# Nanobody contacts on a Planctomycetia STAS domain protein

A phenylalanine in a loop marked this site on a STAS domain-containing protein from Planctomycetia, next to a helix bearing glutamates. The binder was a nanobody (VHH), numbered sequentially along its chain, as was the target. All structures and binding outcomes here came from computer prediction, not from measurement.

Target sequence: MSRIVVYLEQQAQRADVVFRLHKVTQKSLEELRTSLATNAPVIELDLFNSDYDFNAGLLRKVMATLGELSIDSRIYELPEGETIDTCTFLDKCQISTEVLANILNEADAEFDRQQGE

Starting nanobody: QVQLVESGGGSVQAGGSLRLSCAASGSTSSIDAMAWFRQAPGKGREGVAVIFSNGAYLDAVKGRFTISQDNAKNTLYLQMNSLKPEDTAMYYCAASPKRRGLAFAYRPRYYDYWGQGTQVTVSS

Predicted starting complex, target first:
């Protein structure tokens, strides 16, 4: 089970960033401004559960939006059983946007193989 | 091309310890993930532990087995403590040049390179 956590760099405290993330994530403008101001994650979810399609869609939309706005992100994939508060090697769990895309693409392909059997 | 050679297997009594080694050679700078798998007679290959190039790791035998690596020697290790008879299996080293995510790390088909295996036998 992979837990995905996304932070934005502090320089992402812009009205256009907050508004676009509000539209994509459905989080309130106040919540997003607070998260950016306190360096709290803008996304924190368990990727592989009954809501996988929603989770994957959300991550793809957020990453695309950040790319359009040229906003850098820090993305973590946490091992099973870890949280941002319990992980003692969080800096070693950082992944790139390319690795996140690979994770999502492999998951989609695996579900297709299972359904095609 | 990457070649993997396991060593350190053998026979041990229950409660004992073994340390497996996997020497990697060839184009090792391209490797992003390395893993230990095991296969008992009549069973499928089972993921034991995985380590990624950034130091992230997973283990399936929590509290008893520890994966580690020595980048200077291109060597992967599995420290196996408190061994039980059910740990008896052929142990394989595997490597992949592509990070595939934690959820898929225990699937054998995501690893491109495999060693020949080393036998571990734990007697009661």
């Amino acid at each position: 089970m992979s837990r995905i956590v996304v932070y934005l760099e502090q320089q992402a405290q812009r009205a256009d960033v907050v508004f676009r993330l509000h539209k994509v994530t459905q989080k309130s403008l106040e919540e997003l401004r607070t998260s950016l101001a306190t360096n709290a994650p803008v996304i924190e979810l368990d990727l592989f559960n009954s809501d996988y399609d929603f989770n994957a869609g959300l991550l793809r939309k957020v990453m695309a939006t950040l790319g359009e706005l040229s906003i850098d992100s820090r993305i973590y994939e946490l091992p099973e059983g870890e949280t941002i508060d319990t992980c003692t090697f969080l800096d070693k769990c950082q992944i790139s946007t390319e690795v996140l895309a690979n994770i999502l693409n492999e998951a989609d392909a695996e579900f297709d193989r299972q359904q095609g059997e | 091309q990457v070649q993997l050679v396991e060593s350190g297997g053998g026979s041990v009594q229950a409660g004992g310890s073994l340390r497996l080694s996997c020497a990697a050679s060839g184009s090792t700078s391209s490797i992003d993930a390395m893993a230990w798998f095991r296969q008992a007679p009549g069973k499928g290959r089972e993921g034991v532990a995985v380590i990624f190039s950034n130091g992230a790791y997973l283990d399936a035998v929590k509290g008893r087995f520890t994966i580690s690596q020595d980048n200077a020697k291109n060597t992967l290790y599995l420290q196996m403590n408190s061994l039980k008879p059910e740990d008896t299996a052929m142990y394989y080293c595997a490597a992949s040049p592509k990070r595939r995510g934690l959820a898929f790390a225990y699937r054998p088909r995501y690893y491109d390179y495999w060693g020949q295996g080393t036998q571990v036998t734990v007697s009661s």

At the start, the binder's Ala103 and Phe104 in CDR3 lay against that phenylalanine, Phe48. Lys98, Arg100, Arg107 and Arg109 formed salt bridges with the target's Glu106 or Glu110, while CDR2 reached the target's Pro79 and Lys92. Every swap was made in the binder and judged against the running best.

## The loops around Pro79 and Phe48

Trial 1 put phenylalanine in place of Leu58 (CDR2) and lysine in place of Gly101 (CDR3). Predicted binding was reduced, with no reliable pose. Leu58 had rested on the target's Pro79, and Gly101 had grazed its Glu77 and Ile103. Either larger side chain may have crowded the interface.

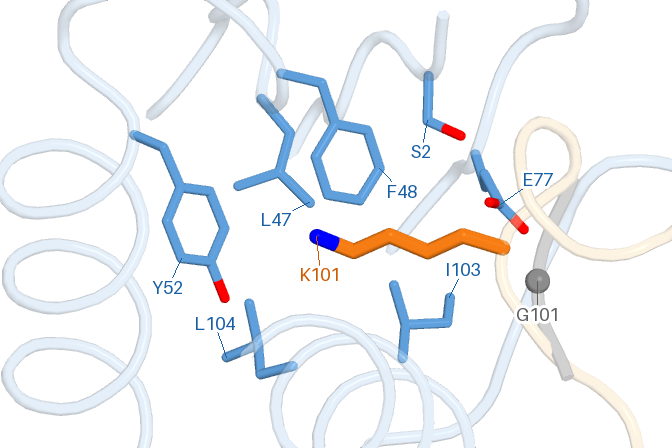
Lysine in place of Gly101, overlaid on the earlier pose near the target's Phe48, Glu77 and Ile103, with the old side chain gray, the new one orange and target residues blue. Only one of the repeated predictions is pictured each time, with dashes for its possible hydrogen bonds; a bond that most other predictions lack is treated as absent in the text.

Trial 2 combined isoleucine in place of Leu58, lysine in place of Arg100 and histidine in place of Ala103. The predicted effect was negative, and the placement uncertain. The original residues had met the target's Pro79, Glu106 and Phe48, respectively. Lysine preserved the charge but lacked arginine's broad hydrogen-bonding group, one possible cost among several.

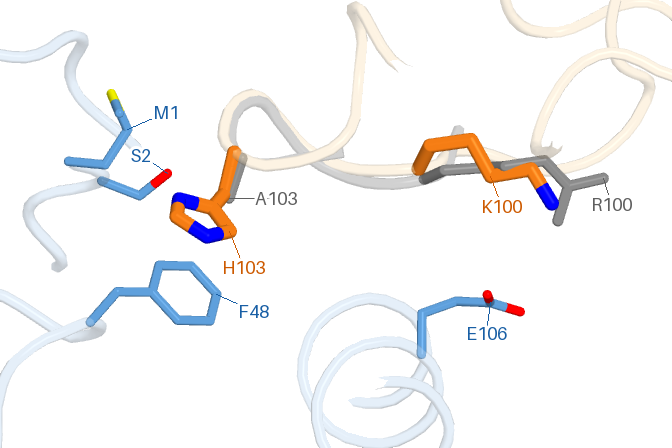
Histidine in place of Ala103 and lysine in place of Arg100, with the target's Met1, Ser2, Phe48 and Glu106.

Trial 3 introduced isoleucine in place of Tyr57 (CDR2), lysine in place of Arg99 and tryptophan in place of Phe104. The set was expected to reduce affinity and gave no dependable pose. Tyr57 had only brushed the target's Phe89, and Arg99 had lain against its Val99. Phe104 had fitted between the target's Phe48 and the helix, possibly too tight a space for tryptophan.

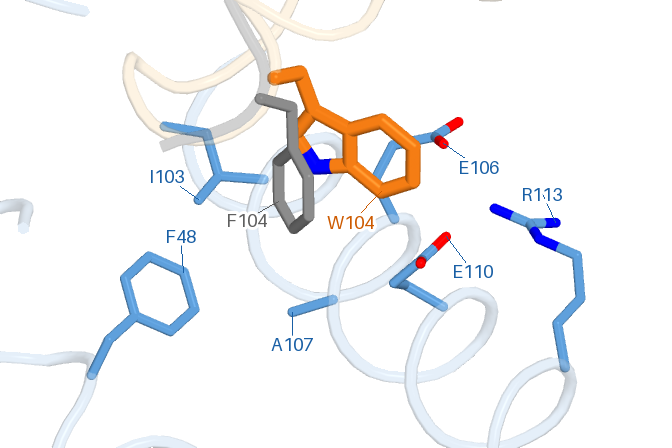
Tryptophan in place of Phe104, overlaid on the earlier pose among the target's Phe48, Glu106, Ala107 and Glu110.

## The Phe89 patch and the helix face

Trial 4 placed leucine in place of Ala56 (CDR2) and arginine in place of Lys98. Predicted binding was greatly improved, and this became the running best. Alanine had scarcely reached the target's Lys92, whereas leucine packed against both Lys92 and Phe89. Arg98 lost the salt bridge to the target's Glu106 and only skimmed its Asn102. The added nonpolar contact was the likelier cause, though neither swap was tested alone.

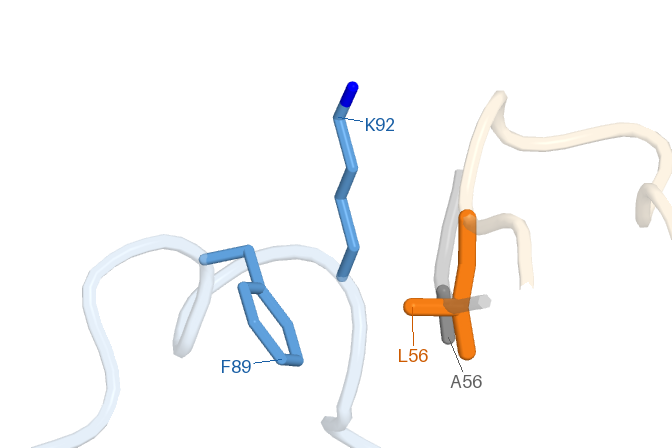
Leucine in place of Ala56, beside the target's Phe89 and Lys92.

In trial 5, tyrosine in place of Phe104 had a negative predicted effect. Phenylalanine had contacted the target's Phe48, Glu106 and Ala107. Tyrosine hydrogen-bonded to the Ala107 backbone and lay against Ile103 and Glu106, but left Phe48. That lost ring contact may have outweighed the new bond and a salt bridge gained between the binder's Arg100 and the target's Glu106.

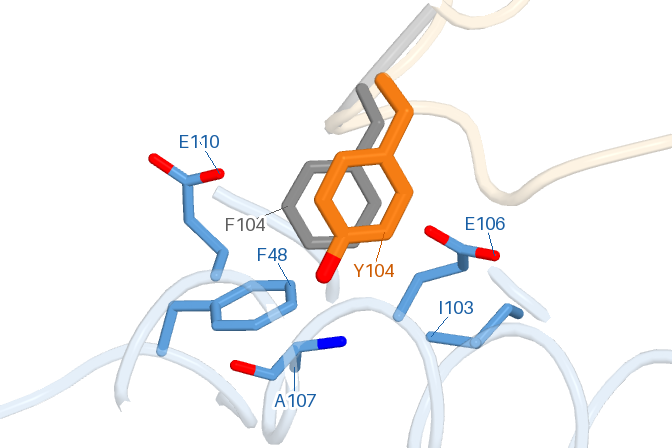
Tyrosine in place of Phe104, with the target's Phe48, Ile103, Glu106, Ala107 and Glu110.

## CDR3 between Val99 and the target's N-terminus

Trial 6 paired leucine in place of Arg99 with histidine in place of Ala103. Predicted binding was sharply reduced. Both positions kept their packing, on the target's Val99 and Phe48 respectively. However, Arg99 had formed a salt bridge with the target's Glu77 in the running best, and uncharged leucine could not, which plausibly contributed.

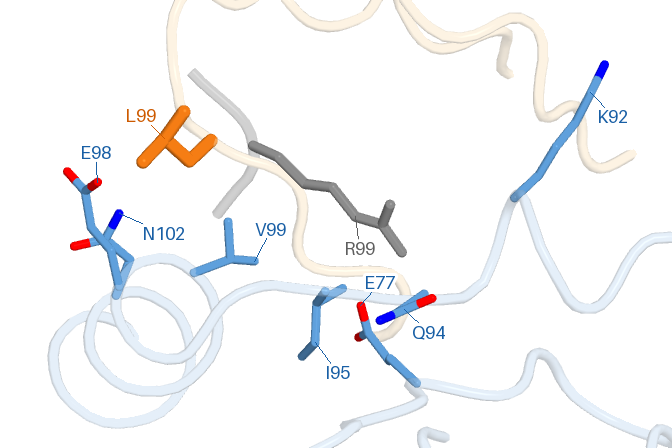
Leucine in place of Arg99, near the target's Glu77, Ile95, Val99 and Asn102.

Trial 7, glutamate in place of Gly101, was expected to reduce affinity greatly. No convincing pose emerged. Glycine had sat close to the target's Glu77 and Ile103, so a long acidic side chain probably met both crowding and charge repulsion.

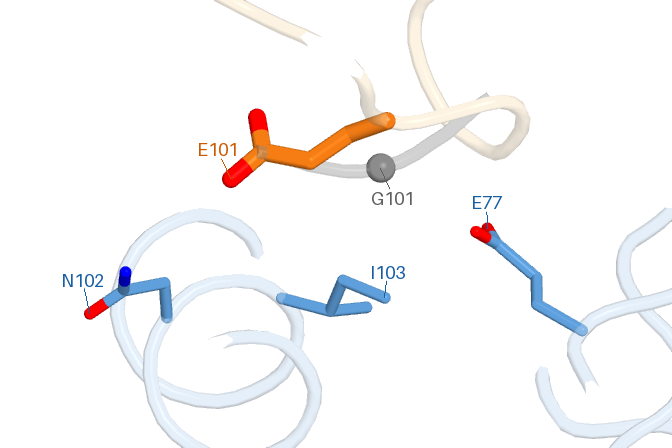
Glutamate in place of Gly101, near the target's Glu77, Asn102 and Ile103.

Trial 8 brought threonine in place of Arg99, tryptophan in place of Gly101 and lysine in place of Leu102. The predicted effect was strongly negative, with the pose unresolved. The swaps removed the arginine paired with the target's Glu77, added bulk near its Ile103 and charged a side chain that had packed against its Pro79. Any of these could have hurt.

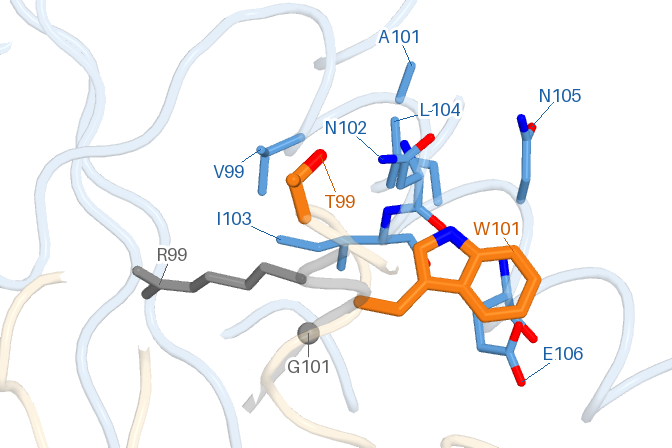
Threonine in place of Arg99 and tryptophan in place of Gly101, overlaid on the earlier pose near the target's Val99, Asn102, Ile103 and Glu106.

Trial 9 used threonine in place of Tyr57, alanine in place of Gly101 and glutamate in place of Ala103. Predicted binding was improved, and all were carried forward. Position 57 had no stable contact before or after. Alanine's methyl group reached the target's Phe48, while Glu103 kept its own Phe48 contact and added hydrogen bonds to the target's Met1 backbone and Ser2. The binder's Leu102 backbone also bonded to Ser2, and Arg98 and Arg100 bridged to the target's Glu106, although Phe104 lost touch with it. Anchoring the target's N-terminus may have helped.

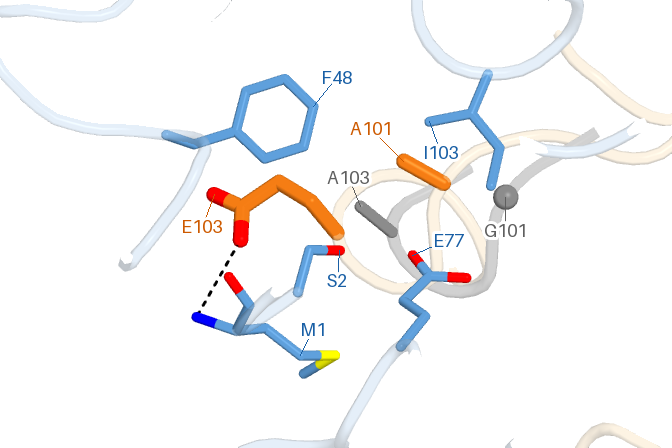
Glutamate in place of Ala103 and alanine in place of Gly101, with the target's Met1, Ser2, Phe48, Glu77 and Ile103.

In trial 10, phenylalanine in place of Arg99 and serine in place of Glu103 greatly reduced predicted binding. The pose shifted. Phe99 packed on the target's Val99 and Asn102 but could not bridge to Glu77. Ser103 hydrogen-bonded to the target's Ser2 and Glu77 but let go of Met1, and the binder's Arg100 lost the target's Glu106. The new contacts apparently did not make up for those lost.

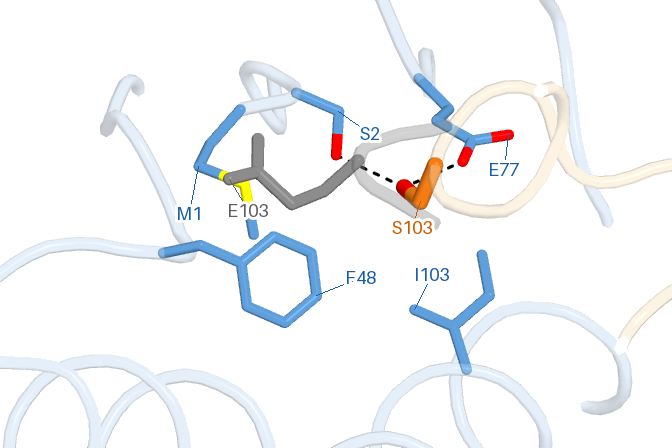
Serine in place of Glu103, near the target's Met1, Ser2, Phe48 and Glu77.

Trial 11 tested phenylalanine in place of both Leu56 and Ala101, with serine in place of Glu103. A large drop in affinity was expected, and the binder could not be placed reliably. Rings may have overfilled the spaces beside the target's Phe89 and Phe48, while serine lacked the reach of the glutamate that had bonded to Met1.

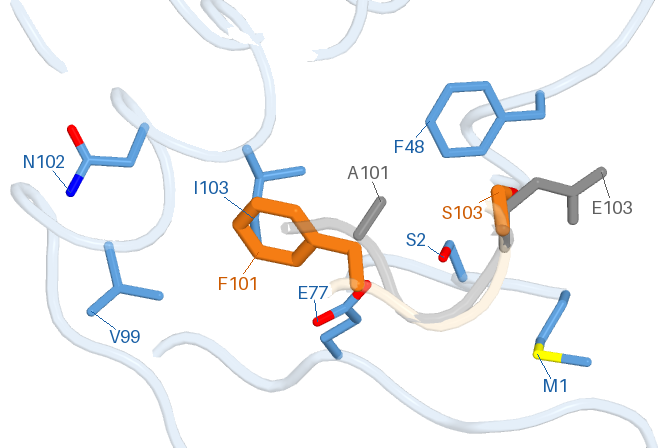
Serine in place of Glu103 and phenylalanine in place of Ala101, overlaid on the earlier pose near the target's Met1, Ser2, Phe48 and Ile103.

For trial 12, arginine in place of Leu102, the predicted effect was strongly negative and the pose uncertain. Leucine had packed against the target's Met1, Glu77 and Pro79, its backbone bonding to Ser2 and Glu77. Despite the nearby acid, this spot seemed to suit a nonpolar side chain.

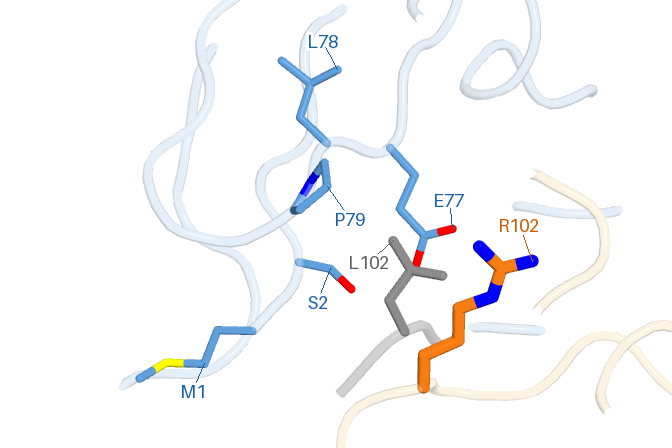
Arginine in place of Leu102, with the target's Met1, Ser2, Glu77, Leu78 and Pro79.

## The flanking loops and the Glu110 edge

Trial 13 joined tryptophan in place of Leu56 with lysine in place of Arg100. Predicted binding fell steeply, leaving no trustworthy pose. Tryptophan may have been too large for leucine's seat on the target's Phe89 and Lys92, or lysine a poorer partner for its Glu106.

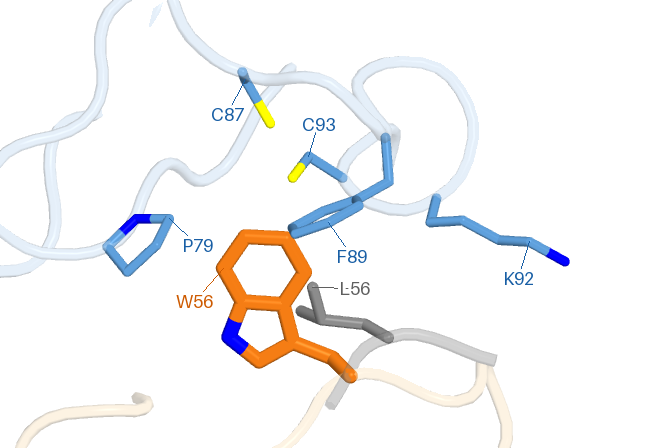
Tryptophan in place of Leu56, near the target's Pro79, Phe89, Lys92 and Cys93.

Trial 14 had valine in place of Leu58 and isoleucine in place of Phe104. The pair was expected to reduce affinity severely and yielded no settled pose. Leu58 had by then only grazed the target's Pro79, so losing the flat ring against its Phe48 and Ala107 was the more likely cause.

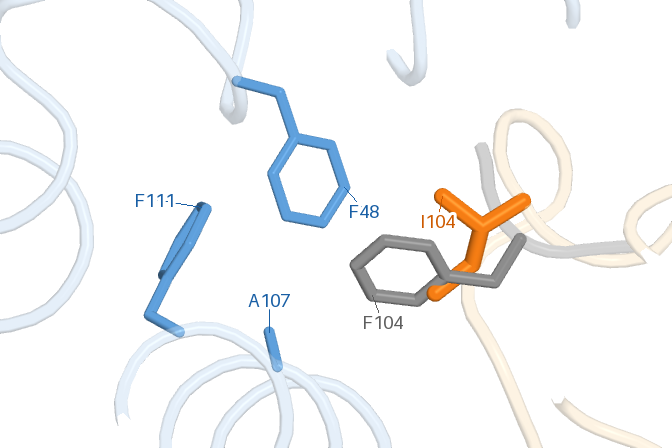
Isoleucine in place of Phe104, with the target's Phe48, Ala107 and Phe111.

In trial 15, glutamate in place of Asp32 (CDR1) improved predicted binding and joined the running best. Neither residue contacted the target consistently. Elsewhere, the binder's Ala101 gained packing on the target's Ile103, and Tyr110 lost packing on its Glu110. The contacts did not explain the gain.

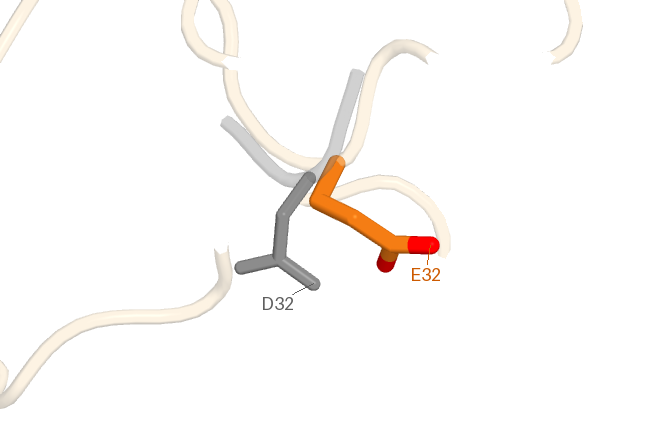
Glutamate in place of Asp32, with no target residue close enough to be drawn.

Trial 16 combined tyrosine in place of Phe104 with phenylalanine in place of Tyr110. The predicted effect was positive, and both were kept. Unlike in trial 5, Tyr104 stayed on the target's Phe48, also retaining Ala107 and Glu110 and adding Glu106. Phe110 traded a hydrogen bond to the target's Glu110 for packing on Glu106 and Glu110. Broader packing may have offset the salt bridges lost by the binder's Arg98 and Arg107. Tyrosine's changed fortunes could have reflected either its partner swap or those carried forward since trial 5.

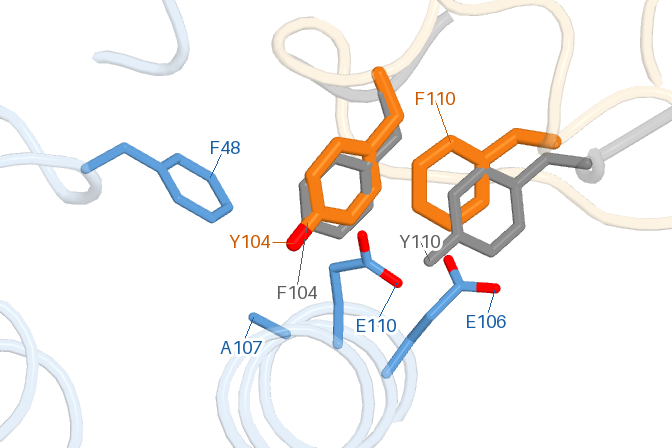
Tyrosine in place of Phe104 and phenylalanine in place of Tyr110, with the target's Phe48, Glu106, Ala107 and Glu110.

## The complete interface

The overall best carried Glu32, Leu56, Thr57, Arg98, Ala101, Glu103, Tyr104 and Phe110. Its predicted binding was greatly improved over the start, with a confidently modelled interface.

Final nanobody: QVQLVESGGGSVQAGGSLRLSCAASGSTSSIEAMAWFRQAPGKGREGVAVIFSNGLTLDAVKGRFTISQDNAKNTLYLQMNSLKPEDTAMYYCAASPRRRALEYAYRPRFYDYWGQGTQVTVSS

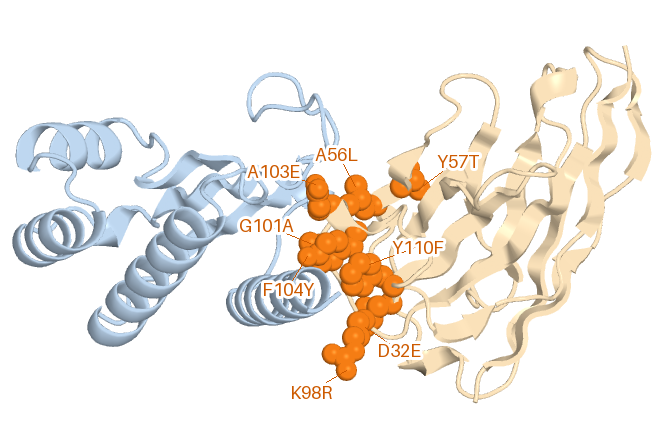
The whole final complex, with the target pale blue, the binder pale orange and side chains that differ from the start as orange spheres.

## What the target wanted

The predictions favored surrounding the target's Phe48 with a small residue at binder position 101, glutamate at 103 reaching the target's N-terminus, and phenylalanine or, depending on context, tyrosine at 104. They favored arginines at binder positions 99 and 100, facing the target's Glu77 and Glu106, and a ring at 110 against the helix. Leucines suited binder position 56, on the target's Phe89 and Lys92, and positions 58 and 102, by its Pro79.

The changes to avoid were bulk or charge at binder position 101, a positive charge at 102, large rings at 56, replacement of either arginine, and anything that drew the ring at 104 away from the target's Phe48. Many of these preferences were inferred from combined swaps, so the single swaps at 101, 102 and 104 gave the firmest guidance.